# Editing a helical minibinder against a ParB/Sulfiredoxin domain protein

The target was a ParB/Sulfiredoxin domain-containing protein from Burkholderiales, and the sequence used may represent a single domain of it.

Target sequence: MREERLDPLLVQLVAQGATLEESHRDGRRYTLIAGHQRLPISAVLGVKLEREGHIRPLCRLSSKTLWVASN

The starting binder, 93 residues long: MKKQIKILKKVKKTLQKVLKKVEEEEGAIPFEVLDKIIRILLSAFRSLNEIQREIRKSGENSEEVQEAKILIHQVKQLYFPIIFILLRKEQNN

The two are predicted to dock like this:
Amino acid sequence: MREERLDPLLVQLVAQGATLEESHRDGRRYTLIAGHQRLPISAVLGVKLEREGHIRPLCRLSSKTLWVASN
Amino acid sequence: MKKQIKILKKVKKTLQKVLKKVEEEEGAIPFEVLDKIIRILLSAFRSLNEIQREIRKSGENSEEVQEAKILIHQVKQLYFPIIFILLRKEQNN
Repeated sequence: MREERLDPLLVQLVAQGATLEESHRDGRRYTLIAGHQRLPISAVLGVKLEREGHIRPLCRLSSKTLWVASN
Repeated sequence: MKKQIKILKKVKKTLQKVLKKVEEEEGAIPFEVLDKIIRILLSAFRSLNEIQREIRKSGENSEEVQEAKILIHQVKQLYFPIIFILLRKEQNN
């Protein structure tokens, strides 16, 4: 079983206010943020959410980008 | 809002049971159990999205709307940890 089965849940979490923090260091890293909880997620998943139009950049800093729901 | 509140209370009760189940599981969640949990969560999101949409359209600030908003917050506090636990378990497998 792959993280891929959880993709629809991530879309819903972001739609409900979760954010993603993308680190721009070598080996790009995405962190899912909901309330006080943080969880690293795979870059494949973060890039997929962006390419499918579920997230948009809220803020771009030199070392990171903060992503929120596209709506 | 009486119908929506009843739905939210049912969702809350269901998610409380799901949270207990995923917290008690020591290892990877079996495939068939995971599929069932995902379907439950997606159904809960559909109900939640619909009710939130109805509240926005009404513009109403009644006691029933206030109760629904509290229940929505409580439901969110349940599904965040459920999904985080699922994601964490999948990363460890």

The site comprised a target helix carrying Leu6, Leu9, Leu10 and Leu13, with Arg5 at one end and Gln12 and Gln16 at the other, beside strands presenting Leu32, Ala34 and Gln37 through Pro40. The binder lay across it using its second and third helices.

All structures were computed, and each outcome reflects how a prediction model rated the interface, not a measurement. Every variant was built on, and compared with, the best design so far, called the template.

## 1. F31I, L42F, K76R, F84Y

With F31I, L42F, K76R and F84Y, the modelled interface deteriorated sharply. The binder's Phe84, in helix 3, had spanned target Leu32, Ala34, Gln37, Arg38 and Leu39, whereas tyrosine kept only Gln37 and Leu39, perhaps because its hydroxyl fitted poorly there. Binder Ile31 and Phe42 extended to target Arg2 and Gln12, respectively. Hydrogen bonds were also reshuffled: the binder's Arg76 and Tyr79 bonded to target Gln16, while Asn49 released target Gln12 and Gln52 released Gln16. No single edit could be blamed.

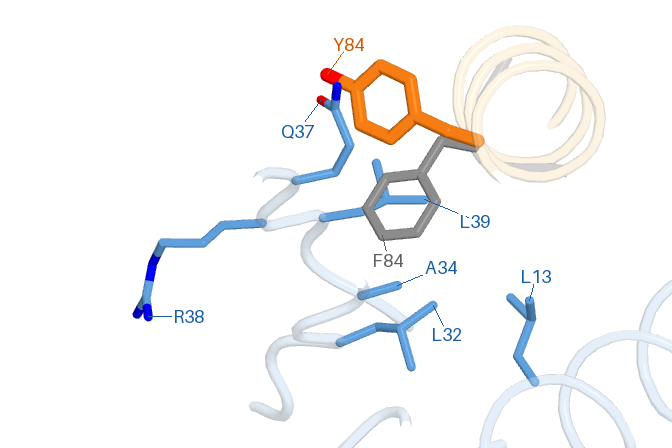
F84Y beside target Leu32, Ala34 and Gln37 to Leu39, with the old side chain gray, the new one orange and target residues blue. Here and below, any dashes link polar atoms that lie close in one sampled model; a bond that most other predictions lack is treated as absent in the text.

## 2. F31D, F80Y

The pair F31D and F80Y improved the modelled interface. In binder helix 2, Phe31 had merely rested against target Arg5, but aspartate formed salt bridges with Arg2 and Arg5, a natural match for this basic patch. In helix 3, Tyr80 kept the packing on target Leu13 and Ala34 and added Gly35. Charge pairing was a plausible source of the gain, though neither edit was tested alone. Both entered the template.

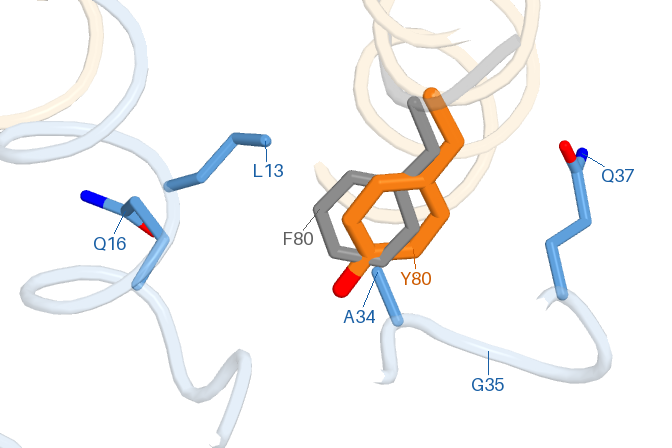
F80Y with target Leu13, Ala34 and Gly35.

## 3. L48H, Y79A, L87A, Q91M

The modelled interface deteriorated when L48H, Y79A, L87A and Q91M were combined. Binder Leu87 had reached target Leu6, Leu10 and Leu39, but alanine reached only Leu39. The binder's Ala79 lost target Leu13, and His48 only grazed Gln16. In the binder's tail, Met91 packed on target Leu39 and Pro40 but gave up glutamine's hydrogen bond to the Pro40 backbone. Thinner coverage of the leucines may have contributed.

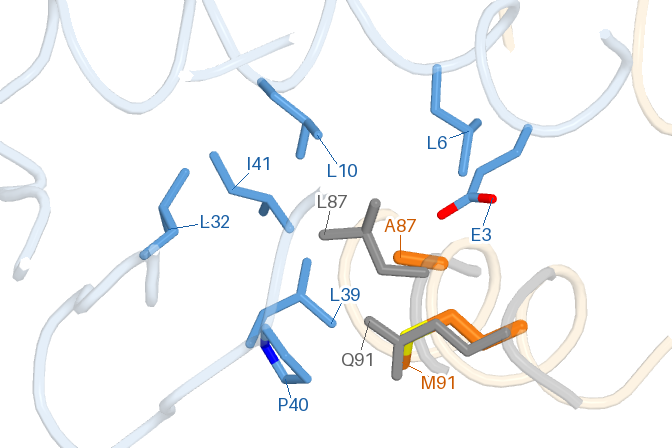
L87A and Q91M near target Leu6, Leu10, Leu39 and Pro40.

## 4. N49I, Y79L

N49I and Y79L left the modelled interface essentially unchanged, and the template was kept. Isoleucine could not make binder Asn49's hydrogen bonds to target Gln12 and Gln16. Binder Leu79 lost the tyrosine's contact with target Leu13, which binder Phe45 picked up. Those hydrogen bonds therefore seemed dispensable in this setting.

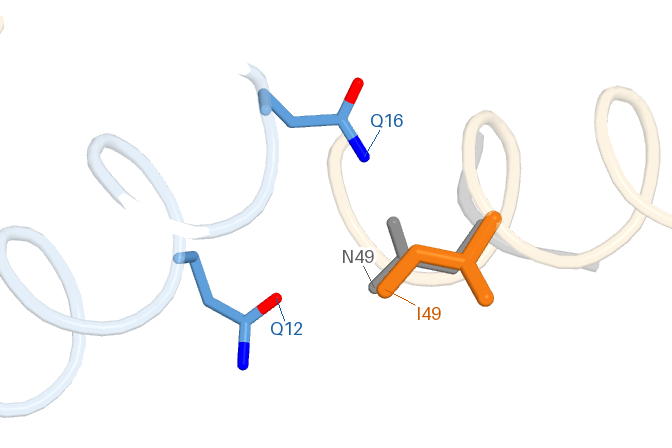
N49I facing target Gln12 and Gln16.

## 5. D31Y, D35N, I83F, E90Q

Introducing D31Y, D35N, I83F and E90Q made the modelled interface deteriorate. The binder's Asp31, Asp35 and Glu90 had all formed salt bridges with target Arg2 or Arg5. Now its Tyr31 scarcely met Arg5, Asn35 offered that arginine a neutral hydrogen bond, and Gln90 simply packed on target Arg2 and Glu3. Binder Phe83 touched more of the target's leucines than isoleucine had, so the lost charge pairing was the more suggestive explanation.

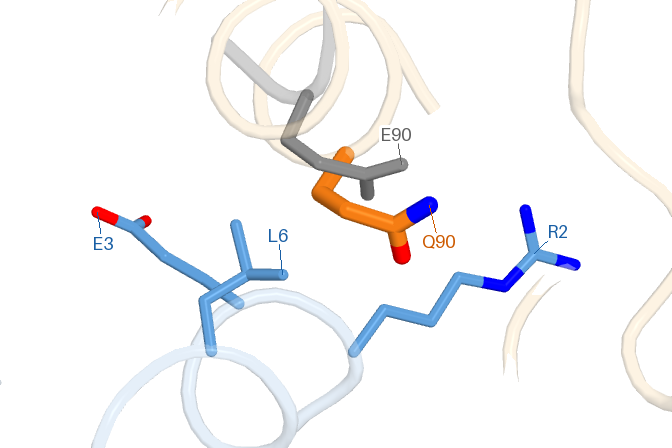
E90Q beside target Arg2, Glu3 and Leu6.

## 6. L34W, K76Q

After L34W and K76Q, the modelled interface deteriorated substantially. In binder helix 2, Trp34 added target Leu6 to leucine's contact with Arg2. However, the binder's neighbouring Ile38 lost target Arg5 and Leu6, and Asp31 lost its salt bridge to Arg5, as if the bulky indole had crowded them out. Binder position 76 only brushed target Gln16 with either side chain.

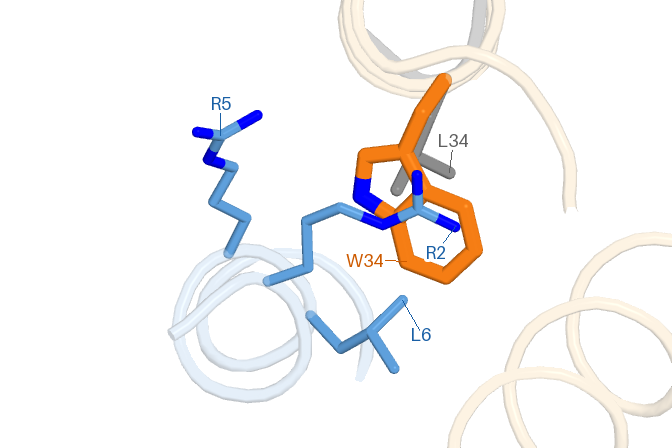
L34W with target Arg2, Arg5 and Leu6.

## 7. L41I, F45Y, F84M, Q91N

A large deterioration of the modelled interface followed L41I, F45Y, F84M and Q91N. Binder Met84 lost target Ala34 and Arg38, suggesting that a flexible chain covered the strands less well than a flat ring. The binder's Tyr45 kept target Gln12 but lost Gln16. Its Ile41 and Asn91 preserved the earlier contacts with target Leu9 and the Pro40 backbone.

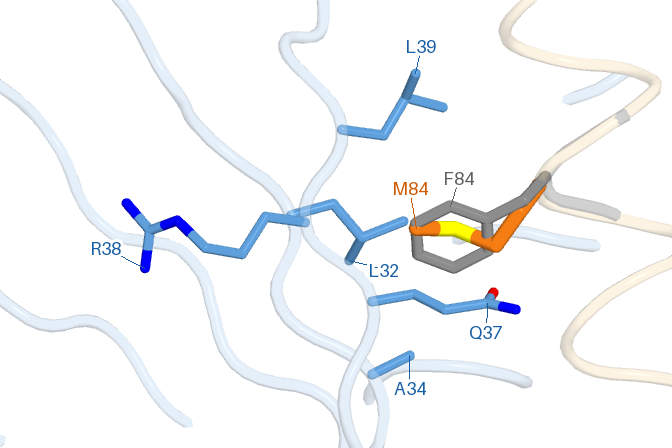
F84M against target Leu32, Ala34 and Gln37 to Leu39.

## 8. N49H, Y80L, L87V, E90Y

With N49H, Y80L, L87V and E90Y, the modelled interface improved. Binder His49 retained the hydrogen bonds to target Gln12 and Gln16 and also packed on Gln16, as a polar ring can. Along binder helix 3, Leu80 kept target Leu13 and Ala34 without Gly35, Val87 kept Leu10 and Leu39 without Leu6, and Tyr90 lay on Glu3 and Leu6.

The salt bridges from binder positions 31 and 90 to target Arg2 both vanished, so that arginine was apparently optional. The credit could not be apportioned, and all four edits were carried forward.

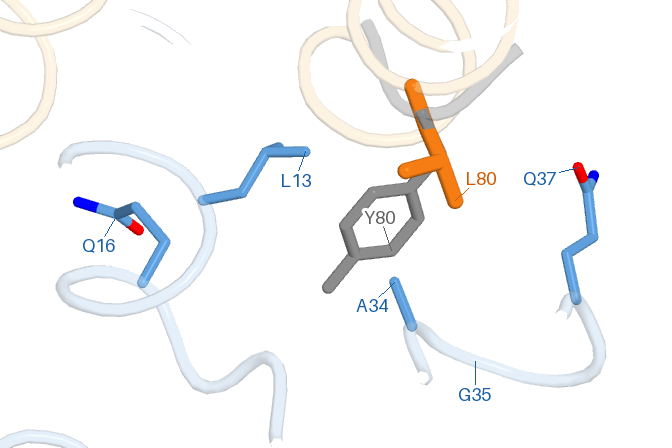
Y80L near target Leu13, Ala34 and Gly35.

## 9. L80Y, F84L

The reversion L80Y, paired with F84L, caused the modelled interface to deteriorate. Binder Tyr80 touched target Leu13 and Ala34 just as leucine had, whereas binder Leu84 lost target Leu32 and Arg38. Binder Val87 also shifted from target Leu10 to Leu6. Tyrosine at 80 had served in an earlier template, making the loss of the ring at 84 the likelier cause.

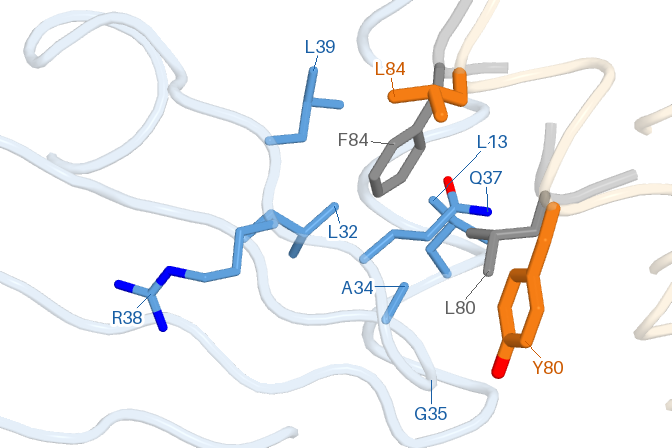
F84L and L80Y with target Leu13, Leu32, Ala34 and Gln37 to Leu39.

## 10. P81S, Y90E

The modelled interface deteriorated markedly under P81S and Y90E. Binder Glu90 traded tyrosine's contact with target Glu3 for a salt bridge to Arg2, and binder Asp31 regained that arginine too. Farther along, binder His49 lost its hold on target Gln12 and Gln16. Binder Pro81 had made no lasting contact and serine only skimmed target Gln37, but removing a proline might have reshaped helix 3.

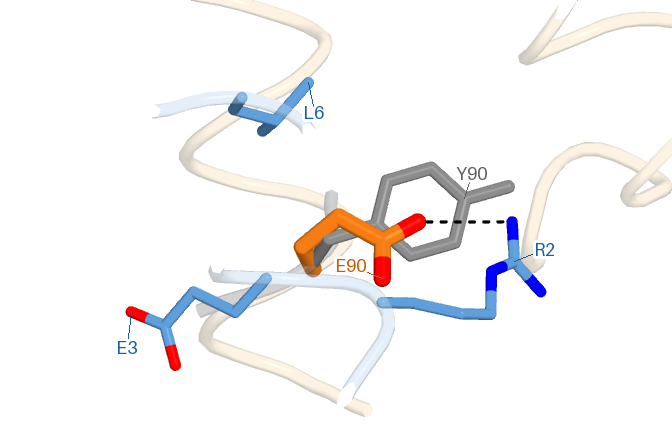
Y90E beside target Arg2, Glu3 and Leu6.

## 11. I38M, F45H, Q52N, Q91Y

Together, I38M, F45H, Q52N and Q91Y made the modelled interface deteriorate severely. The binder could not be placed reliably, so no new contacts could be read. In the template, its Ile38 had packed on target Arg5, Leu6 and Leu9, Phe45 had covered Gln12 and Gln16, and Gln52 and Gln91 had hydrogen-bonded to Gln16 and the Pro40 backbone. The edits had thus disturbed the whole length of the site.

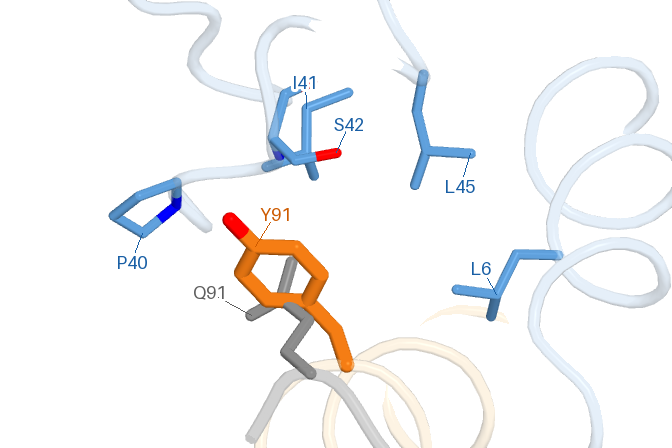
Q91Y near target Pro40, Ile41 and Ser42.

## 12. L42F, L48M, Q52Y, Y90S

L42F, L48M, Q52Y and Y90S brought a steep deterioration in the modelled interface. Binder Tyr52 lost glutamine's hydrogen bond to target Gln16, Met48 made no persistent contact, and the small Ser90 only grazed target Glu3 and Leu6. Binder Phe42 still met target Pro8 and Leu9, but binder Ile38 came off Leu9, possibly displaced by the larger ring.

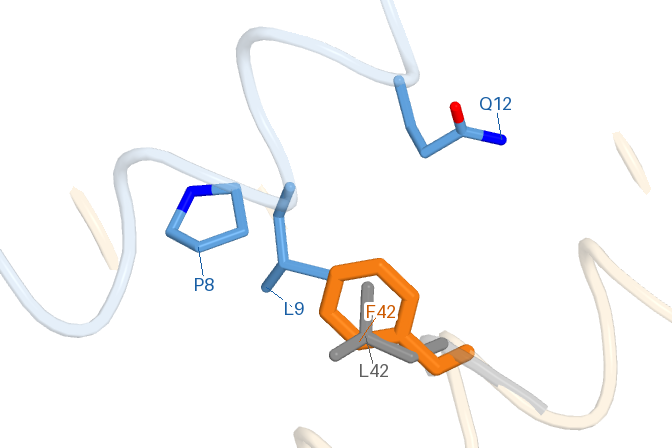
L42F against target Pro8, Leu9 and Gln12.

## 13. L41M, L42I, L48I, L80I

Replacing four leucines through L41M, L42I, L48I and L80I made the modelled interface deteriorate greatly. Binder Met41 kept target Leu9, but Ile42 only skirted Pro8 and Leu9, Ile48 lost its faint contact with Gln16, and Ile80 lost Leu13. Binder His49 also left both target glutamines. Isoleucine branches closer to the backbone than leucine, so shape probably mattered as well as hydrophobicity.

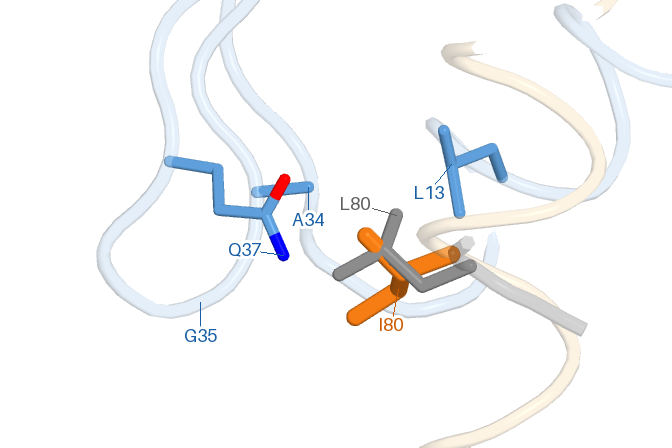
L80I with target Leu13 and Ala34.

## 14. A28P, K36E

With A28P and K36E, the modelled interface stayed about the same, and neither edit was adopted. Binder position 28, in a loop, and position 36, in helix 2, had no stable target contact before or after. That probably explained the tolerance of a proline and a charge reversal.

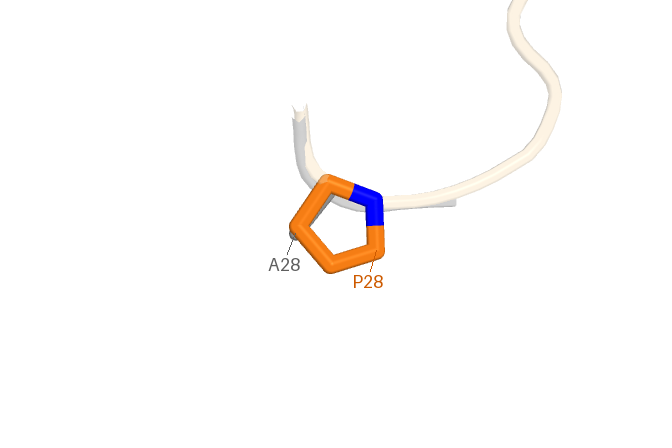
A28P, with no target residue near enough to be drawn.

## 15. L41E, L42F, I83V, Y90F

The modelled interface deteriorated heavily with L41E, L42F, I83V and Y90F. Binder Glu41 still touched target Leu9, but placed a carboxylate beside a hydrophobic side chain, usually a costly arrangement. The binder's Val83 kept target Leu9 and Leu13, Phe42 added Gln12, and Phe90 added Met1 and Arg2. These additions did not compensate, and binder Ile38 lost target Leu9 while His49 lost its hydrogen bonds.

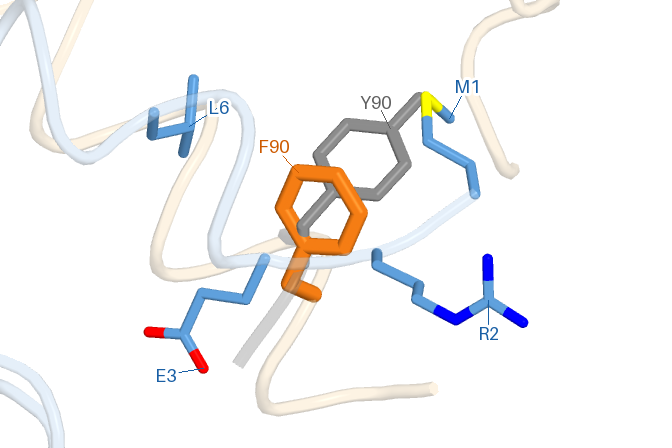
Y90F near target Met1, Arg2, Glu3 and Leu6.

## 16. F45A, I83L, F84M, Q91L

F45A, I83L, F84M and Q91L led to a major deterioration of the modelled interface. No trustworthy binding arrangement emerged. The edits removed the binder's rings over the target's glutamines and strands, reshaped the side chain on target Leu9 and Leu13, and took away the amide that had bonded to target Pro40. Their separate effects could not be resolved.

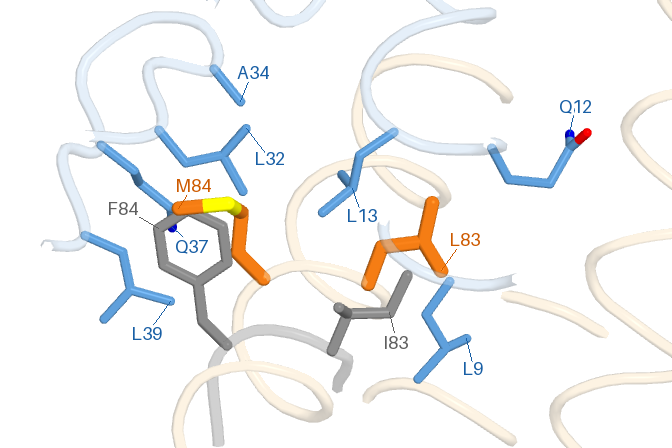
F84M and I83L with target Leu9, Leu13, Leu32 and Leu39.

## What the target wants

The best design was variant 8, carrying F31D, N49H, F80L, L87V and E90Y relative to the start. Its interface was confidently predicted and, in the model, far better than the original.

Final sequence: MKKQIKILKKVKKTLQKVLKKVEEEEGAIPDEVLDKIIRILLSAFRSLHEIQREIRKSGENSEEVQEAKILIHQVKQLYLPIIFILVRKYQNN

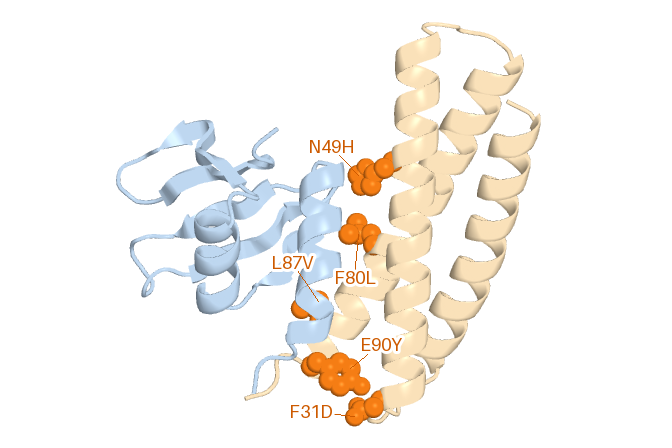
The final complex, with the target pale blue, the binder pale orange and side chains that differ from the start as orange spheres.

The predictions favored an aliphatic centre, with binder Ile38, Leu41, Leu42, Leu80, Ile83, Leu86 and Val87 covering the target's leucines. They favored phenylalanine at binder position 84, over the strands, and at 45, over target Gln12 and Gln16. Around the rim, they favored binder Asp31 and Asp35 against target Arg5, Tyr90 on target Glu3 and Leu6, and Gln91 bonding to the target's Pro40 backbone. Binder His49, Gln52 and Lys76 supplied hydrogen bonds to the target's glutamines, although an earlier template had tolerated losing those from position 49.

The predictions argued against replacing either phenylalanine, adding bulk at binder positions 34 or 42, putting charge at 41, or stripping the acids that faced target Arg5. Extra salt bridges to target Arg2 were no guarantee of improvement. Because edits always came in groups, each of these preferences remained an inference.